# Mutating a helical minibinder against a thioredoxin-like protein

The starting design is a 67-residue minibinder that lays two helices against its target, a thioredoxin-like protein from Endogonales. Every structure and binding effect described here is computed, and none has been measured.

Target sequence, possibly one domain of the protein: MSFRDIVRLPILSIFHSPACSKSRATLAILERAIPTAGDPTVPRFRLDVVEYTKQPPTSTQLRLAAQYLGLQGEAVQAMLRPDAPKVRDVDEMIQVVGQDPARLERPIVVDWEGAKAVIGRPPERVEELIRERIEGKDE

Starting design: SARRRIVALAYAYYIYIRDRINAAEEEEEEGEKKKKKKEKRKKRAEELDRIFESALLLFAILEALAA

Predicted structure:
Amino acid sequence: MSFRDIVRLPILSIFHSPACSKSRATLAILERAIPTAGDPTVPRFRLDVVEYTKQPPTSTQLRLAAQYLGLQGEAVQAMLRPDAPKVRDVDEMIQVVGQDPARLERPIVVDWEGAKAVIGRPPERVEELIRERIEGKDE
Amino acid sequence: SARRRIVALAYAYYIYIRDRINAAEEEEEEGEKKKKKKEKRKKRAEELDRIFESALLLFAILEALAA
Repeated sequence: MSFRDIVRLPILSIFHSPACSKSRATLAILERAIPTAGDPTVPRFRLDVVEYTKQPPTSTQLRLAAQYLGLQGEAVQAMLRPDAPKVRDVDEMIQVVGQDPARLERPIVVDWEGAKAVIGRPPERVEELIRERIEGKDE
Repeated sequence: SARRRIVALAYAYYIYIRDRINAAEEEEEEGEKKKKKKEKRKKRAEELDRIFESALLLFAILEALAA
């Protein structure tokens, strides 16, 4: 594995809660997918694990995640916990998370280079995102 | 696409800076009260928000100049 190959690896982020079983299961699926088959020292992507209650996503990261999830208007409610305040658009969702990061739905997984995201509920949804990352489909 | 590459570069830069800031603040926070730690985390979050925004702009400019 060359330095050039390592620098080019795409980054996947998981906005993770250790207290949430679905978040832990999603993280385990991601971690198991990192090693290249036949050579476990060669990673297939870089994984950024973010405990979002301690390190909240930035406003623009939330905006990108909503876009990658295909959510706009009131539909962005899906990015918030069920007991969070009702929001009308992305700007209000960002305000709600900014006031209390614990209101963010978890886990959210983002492929920044692929411009794709999923909410890991159920955790197995992340498998298609991983497959698309590993197989490198042209768009 | 250029847009996807800009975001990927900005995020890689962001996590590099984030991790350095977090490591430095943990060393400084040793022995500080919980209330002061919470205030520092809030200020750090605001700084990191600006850093990611600036990185997106920087890499967009660099991509435009390379074209």

On binder helix 1, Y11 lies against target I11, D48, Q61 and W112 and hydrogen bonds to target S13 and D48. Further along, binder R18 forms a salt bridge with that same aspartate. On helix 2, binder D49, F52 and E53 meet the target between T58 and L64, where a loop runs into a helix.

Each trial mutates the incumbent, the best design so far, and is compared with it. Mutated positions always belong to the binder.

## Trial 1: R to Q at position 44, E to P at position 53, L to Y at position 56

All three lie on helix 2. R44 grazes target K54 and Q55, E53 hydrogen bonds to target T60, and L56 brushes that threonine. Do these mutations undermine what the incumbent does well?

Prediction: Yes, severely. The binder can no longer be placed reliably. Proline lacks a backbone NH and disrupts helices, making it a plausible but unproven culprit.

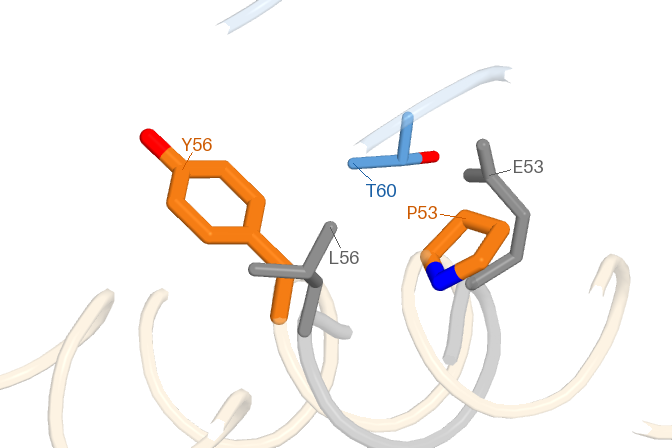
The mutations at positions 53 and 56 beside target T60, with old side chains gray, new ones orange and target residues blue. Only one of the repeated predictions is pictured each time, with dashes for its possible hydrogen bonds; the description keeps to bonds found in a majority of the models.

## Trial 2: R to E at position 4, R to Q at position 18, F to L at position 52

R4 rests on target E113, G114 and A115, R18 pairs with target D48, and F52 covers target T60, Q61 and L64. Would the mutant hold the target more firmly?

Prediction: No, far less firmly. No dependable complex emerges. Glutamine cannot form a salt bridge, leucine offers less surface, and glutamate may repel target E113; any of these could contribute.

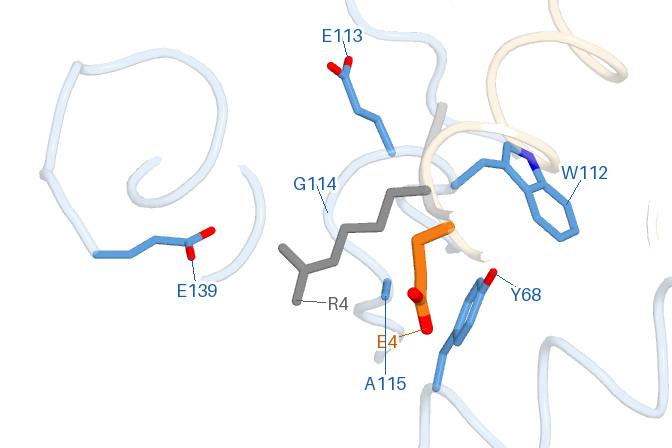
R to E at position 4, near target W112, E113, G114 and A115.

## Trial 3: A to V at position 8, L to A at position 48, F to W at position 52

A8 sits against target E113, L48 skims target Q55 and T58, and F52 lies on target T60, Q61 and L64. Is this set affinity-enhancing, affinity-reducing or affinity-neutral?

Prediction: Strongly affinity-reducing. The binder's position becomes uncertain. Larger side chains at 8 and 52 may crowd the interface, while alanine at 48 may leave a gap.

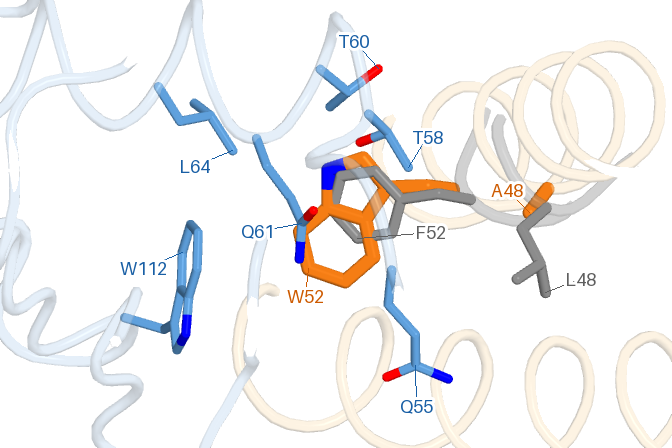
F to W at position 52 and L to A at position 48, with target T58, T60, Q61 and L64.

## Trial 4: I to M at position 15, R to M at position 18

I15 lightly touches target I11, R46 and D48. Besides its salt bridge, R18 leans on target Q55. What do two methionines do to binding?

Prediction: They weaken it. M15 settles against target I11 and D48, and M18 keeps the contact with Q55, but the salt bridge is gone. Added packing apparently cannot replace the charge pair.

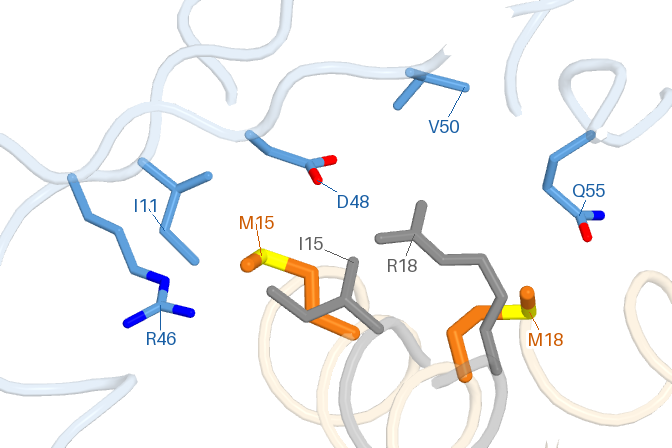
Methionines at positions 15 and 18, with target I11, R46, D48 and Q55.

## Trial 5: I to L at position 15, R to F at position 18

Again the mutations replace I15, at the edge of target I11, and R18, the partner of target D48. Gain, loss or no change?

Prediction: A large loss. With no trustworthy arrangement to inspect, the cause is open, though a phenyl ring is a poor substitute for arginine beside a carboxylate.

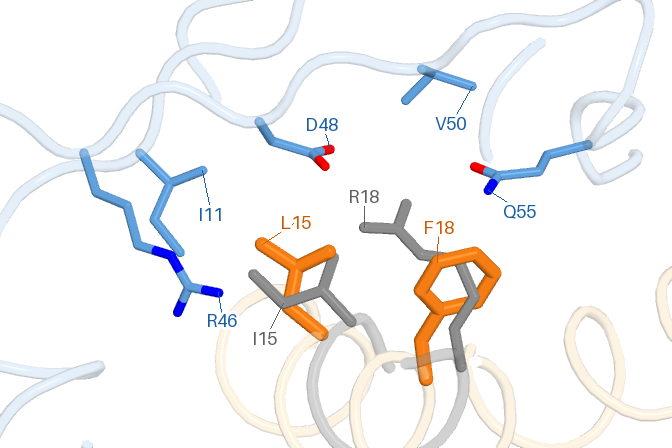
I to L at position 15 and R to F at position 18, with target I11, D48 and Q55.

## Trial 6: L to A at position 48, D to E at position 49, F to W at position 52

D49 rests on target T58 and hydrogen bonds to the backbone of target S59. L48 barely reaches the target, while F52 spans target T60, Q61 and L64. Does this combination undermine the incumbent?

Prediction: Yes, badly. Yet E49 adds hydrogen bonds to target S59 and T60, and W52 reaches target W112. Elsewhere, binder I15 gains target I11, while binder R4, V7 and Y14 lose contact with target G114, W112 and T58, respectively. The bulkier residues may be shifting helix 1, so local gains can mislead.

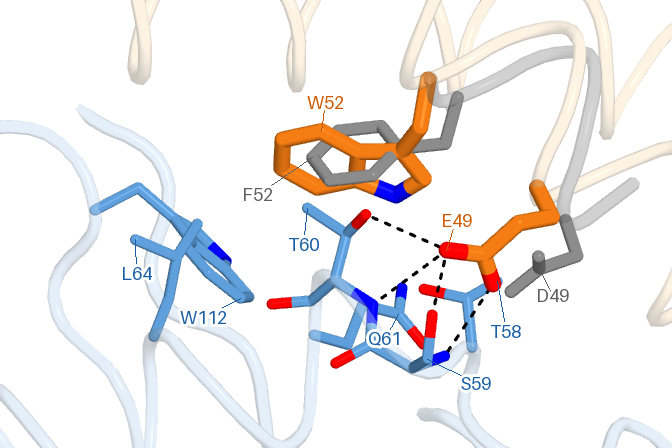
F to W at position 52 and D to E at position 49, with target S59, T60, L64 and W112.

## Trial 7: R to S at position 4, R to Y at position 18

Both arginines lie on helix 1, R4 against target E113 to A115 and R18 against target D48 and Q55. Would the binder grip more firmly after these replacements?

Prediction: No, much less firmly. No convincing bound position is found. Tyrosine cannot supply the charge that D48 pairs with, which fits the earlier results at 18, although serine may also contribute.

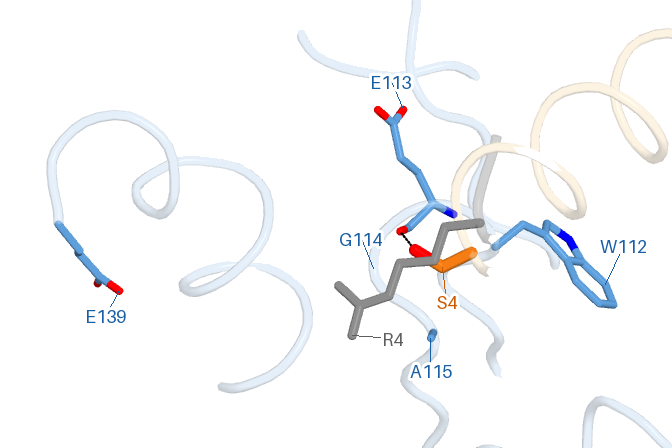
R to S at position 4, with target E113, G114 and A115.

## Trial 8: R to N at position 4, Y to F at position 11, R to K at position 18

R4 touches target E113 to A115. Y11 hydrogen bonds to target S13 and D48, and R18 also engages D48. Are these mutations affinity-enhancing, affinity-reducing or affinity-neutral?

Prediction: Sharply affinity-reducing. The complex is too uncertain to read. Phenylalanine lacks tyrosine's hydroxyl and lysine lacks arginine's broad hydrogen-bonding tip, so both interactions with D48 may suffer together.

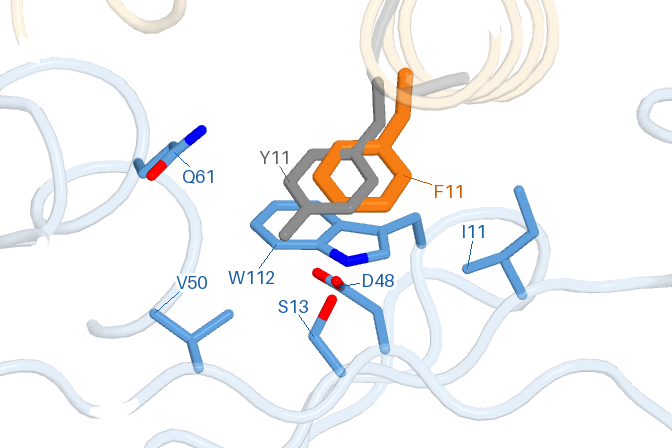
Y to F at position 11, among target I11, S13, D48, Q61 and W112.

## Trial 9: D to E at position 49, F to Y at position 52, E to H at position 53

These helix 2 residues face one target segment: D49 meets T58 and S59, F52 covers T60, Q61 and L64, and E53 hydrogen bonds to T60. What happens to binding?

Prediction: It weakens. E49 gains a hydrogen bond to target S59, but Y52 exchanges target L64 for T58, and H53 only grazes T60. Losing the nonpolar contact with L64 is one plausible cost.

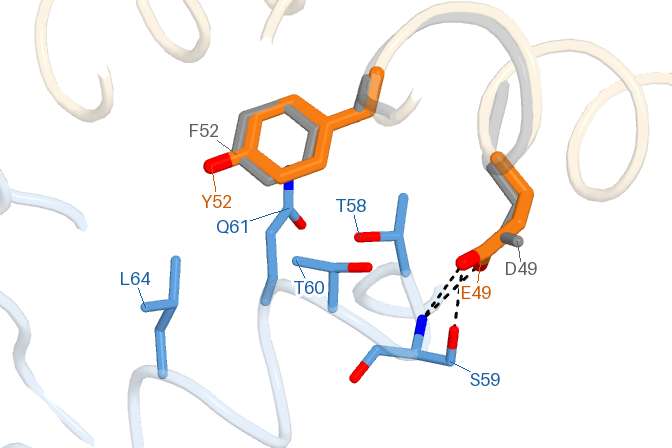
F to Y at position 52 and D to E at position 49, with target T58, S59, T60, Q61 and L64.

## Trial 10: A to R at position 12, N to Y at position 22, E to M at position 53

A12 scarcely touches target I11. N22 hydrogen bonds to target Q55, and E53 to target T60. Gain, loss or no change?

Prediction: Gain, and this design becomes the incumbent. R12 lies along target R8 and I11, hydrogen bonds to the backbone of L9 and forms a salt bridge with E113. Y22 and M53 give up hydrogen bonds but rest on the same partners. Binder I15 gains packing and D49 bonds to target T60, while V7, Y11 and R18 shed some packing. R12 looks the likeliest contributor, since it reaches polar groups alanine could not, but it is never tested alone.

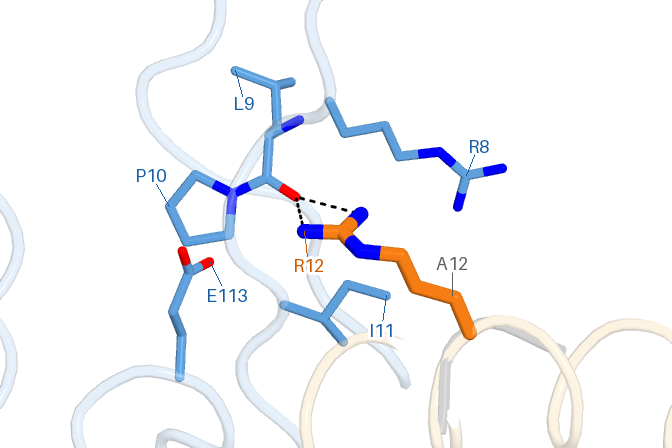
A to R at position 12, with target R8, L9, I11 and E113.

## Trial 11: V to I at position 7, A to E at position 24, E to R at position 28

In the new incumbent, V7 lightly touches target L64, Y68 and W112. A24 and E28 have no lasting target contact. Do these mutations undermine it?

Prediction: Yes, they do. I7 packs against target L64, binder R12 loses target R8, and positions 24 and 28 remain off the interface. Isoleucine may nudge the helix, but the contacts give no clear explanation.

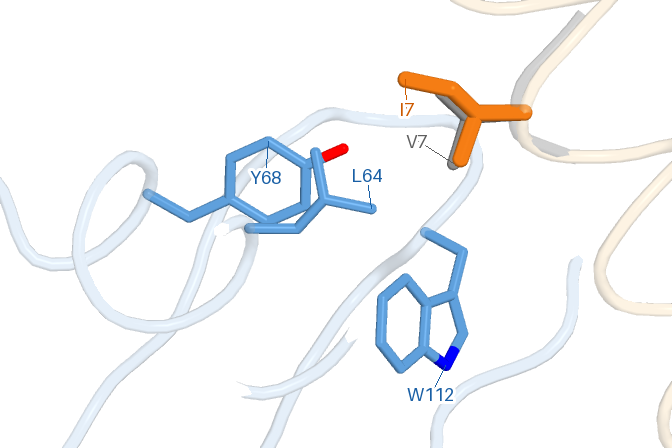
V to I at position 7, facing target L64, Y68 and W112.

## Trial 12: S to N at position 1, Y to F at position 14, R to T at position 41

S1 makes no steady target contact, Y14 lies on target T58 and Q61, and R41 leans on target K54. Would this version hold on more firmly?

Prediction: No, less firmly. F14 keeps the same partners, T41 meets target P56, and binder R3, V7 and Y11 even gain contacts. The missing hydroxyl at 14 might matter in these polar surroundings, but the contacts do not show why binding should suffer.

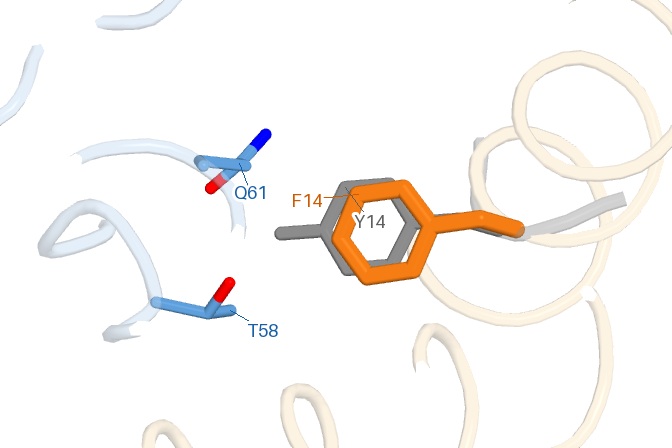
Y to F at position 14, beside target T58 and Q61.

## Trial 13: Y to N at position 11, L to Y at position 56

Y11 lies against target I11, Q61 and W112 while bonding to target S13 and D48. L56 just reaches target T60. Is the pair affinity-enhancing, affinity-reducing or affinity-neutral?

Prediction: Heavily affinity-reducing. N11 retains only target W112, and Y56 has no steady partner. Asparagine is probably too short to fill tyrosine's space or reach the polar groups on the target's strands.

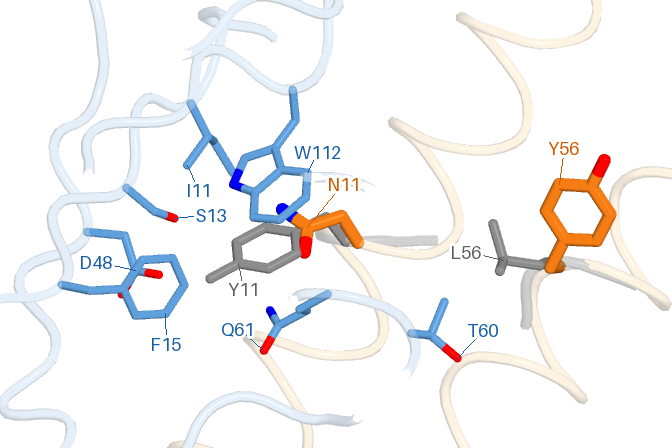
Y to N at position 11 and L to Y at position 56, with target S13, D48, T60 and W112.

## Trial 14: R to S at position 4, Y to R at position 11, F to K at position 52

R4 touches target G114 and A115. The rings of Y11 and F52 both meet target Q61, with Y11 also on W112 and F52 on L64. What do these mutations do to binding?

Prediction: They weaken it greatly. The binder finds no reliable seat. Flexible, charged chains probably fit poorly where flat rings covered nonpolar surface.

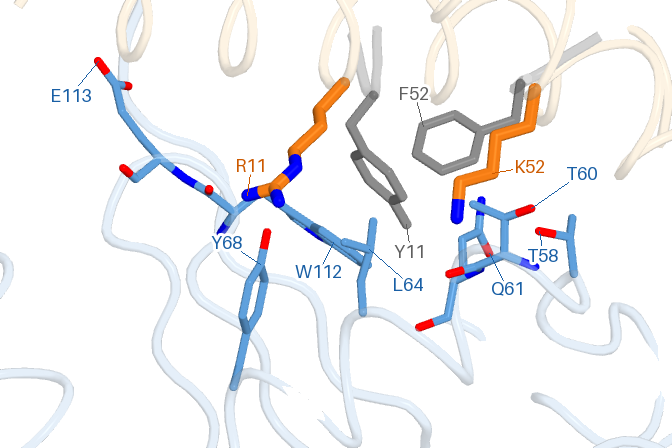
Y to R at position 11 and F to K at position 52, laid onto the incumbent's pose near target Q61, L64 and W112.

## Trial 15: S to N at position 1, S to A at position 54

Neither S1, at the chain's start, nor S54, on helix 2, has a lasting target contact. Gain, loss or no change?

Prediction: Essentially no change, and the incumbent stays. N1 brushes target E139 and A54 remains off the interface, consistent with mild substitutions at peripheral sites.

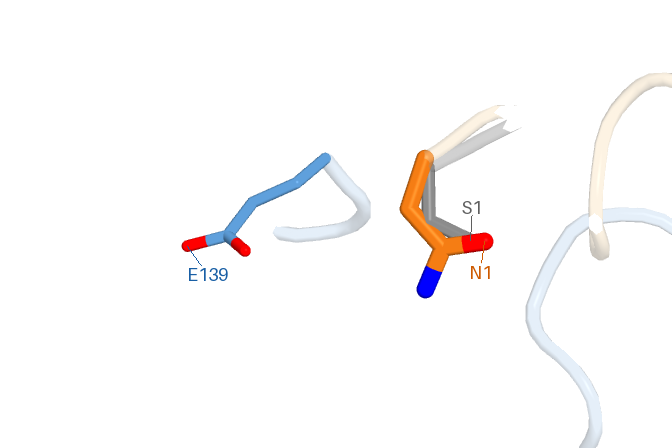
S to N at position 1, near target E139.

## Trial 16: R to K at position 18, R to K at position 41, F to L at position 52

R18 pairs with target D48, R41 touches target K54, and F52 spans target T60, Q61 and L64. Do these substitutions undermine the incumbent?

Prediction: Yes, by a wide margin. K18 keeps the salt bridge and K41 reaches target P56 and the backbone of T53, but L52 retains only T60. Binder Y11 loses its hydrogen bond to target D48 while gaining one to Q61, and R4 leaves target G114 and A115. Reduced coverage at 52 and altered geometry around D48 are both plausible causes.

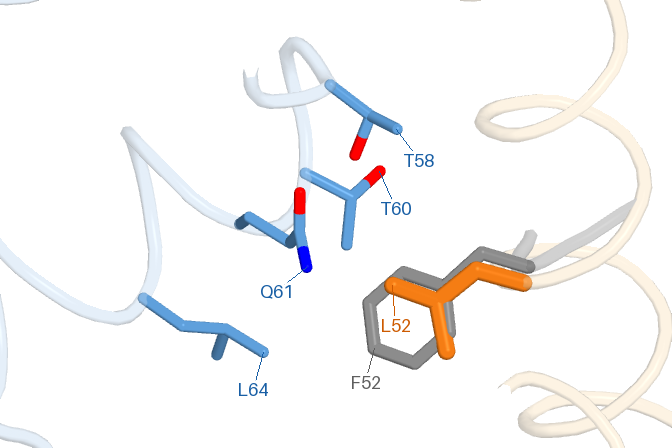
F to L at position 52, with target T58, T60, Q61 and L64.

## Trial 17: E to K at position 30, A to T at position 45

E30 lies in the binder's connecting loop, with no steady target contact. A45, on helix 2, rests on target P56. Would the mutant hold the target more firmly?

Prediction: Yes, more firmly, making it the incumbent. T45 packs against target T58, K30 stays off the interface, and binder R41 leaves target K54. Threonine may fit the target's loop more snugly, though an indirect effect of the charge reversal cannot be excluded.

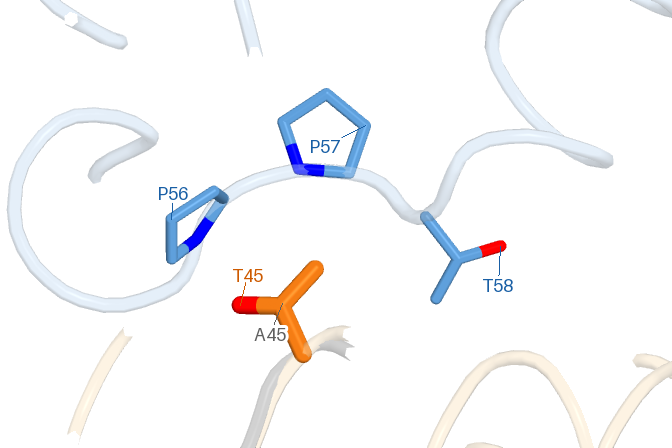
A to T at position 45, beside target P56, P57 and T58.

## Trial 18: R to A at position 4, E to A at position 25, R to T at position 41

R4 now lies across target E113 to A115 and hydrogen bonds to the backbone of target E139. E25 has no steady partner, and R41 touches target P56 and P101. Is this set affinity-enhancing, affinity-reducing or affinity-neutral?

Prediction: Affinity-enhancing, and it becomes the incumbent. A4 only skims the target, A25 stays clear and T41 keeps P56. Binder V7 gains target L64 and A8 gains W112, although Y11 loses target I11. Helix-friendly alanines may help helix 1 settle. Arginine at 4 is evidently dispensable here, so earlier losses involving it may owe more to the accompanying mutations.

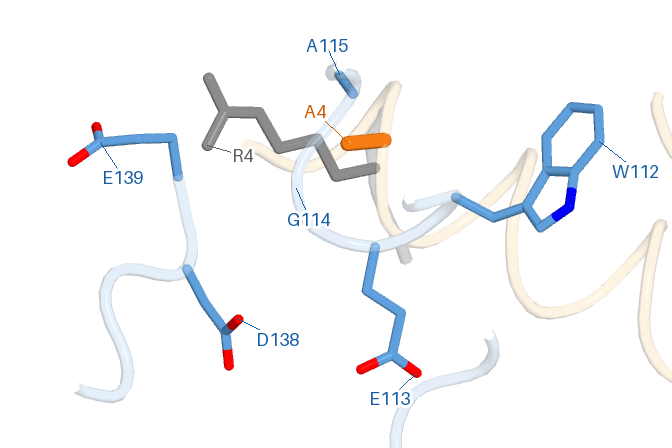
R to A at position 4, with target W112, E113, A115 and E139.

## Trial 19: S to N at position 1, L to I at position 56, A to Q at position 67

S1 grazes target E139, L56 grazes target T60, and the terminal A67 has no lasting contact. What do these mutations do to binding?

Prediction: Nothing notable; binding holds steady and the incumbent stays. N1 brushes target E113, I56 still skims T60 and Q67 remains free. Binder Y11 regains target I11 as V7 loses L64, small shifts that may offset each other.

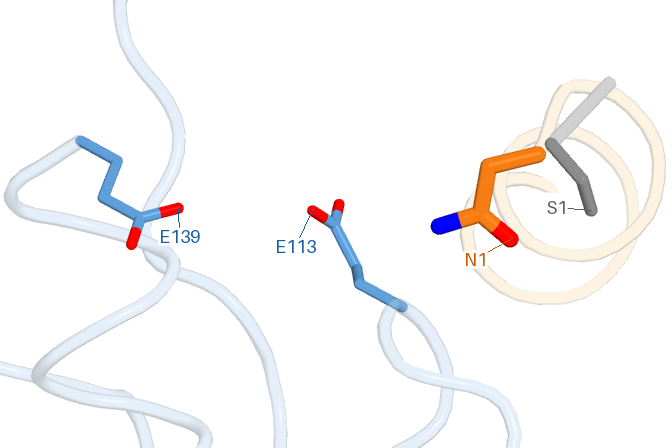
S to N at position 1, with target E113 and E139.

## The final design

The best design comes from trial 18 and carries the mutations of trials 10, 17 and 18. It is predicted to bind far better than the starting design, with a confidently modelled interface.

Final sequence: SARARIVALAYRYYIYIRDRIYAAAEEEEKGEKKKKKKEKTKKRTEELDRIFMSALLLFAILEALAA

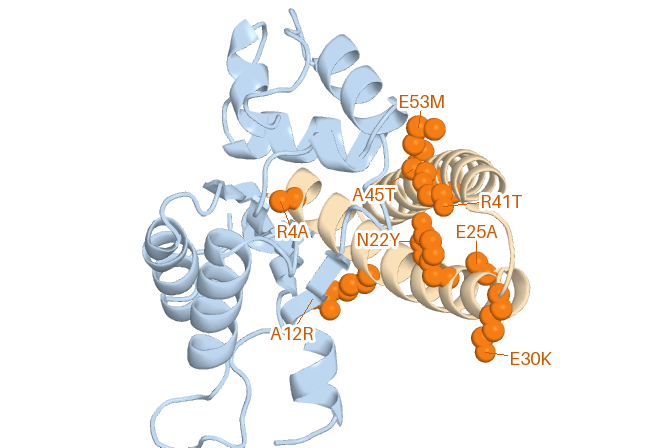
The final complex, with the target pale blue, the binder pale orange and side chains that differ from the start as orange spheres.

## What the predictions favor against this target

The predictions favor tyrosine at binder position 11, with its ring on target Q61 and W112 and its hydroxyl toward S13 and D48. They favor arginine at 18, pairing with target D48, and phenylalanine at 52, covering target T60, Q61 and L64. Every trial replacing one of these loses ground, although each also changes something else.

Arginine at 12 extends the interface to target L9 and E113, despite lying near the like-charged target R46. Compact residues suit the start of helix 1: alanine at 4 and 8, and valine at 7 against target L64 and W112. Tyrosine at 14 also appears preferable, since the mutations accompanying its replacement in trial 12 are tolerated in other trials. Isoleucine at 15 and tyrosine at 22 add packing against target I11 and Q55, respectively.

On helix 2, the favored design has threonines at 41 and 45 against target P56 and T58, aspartate at 49 hydrogen bonding to target T58 and T60, and methionine at 53 resting on T60. Positions 1, 54 and 67 accept the mild changes tried.

The predictions argue against disturbing the partners of target D48, resizing or charging the ring at 52, and putting proline into helix 2. They also warn against judging a mutation by added contacts alone, because several variants gain contacts while their predicted binding weakens.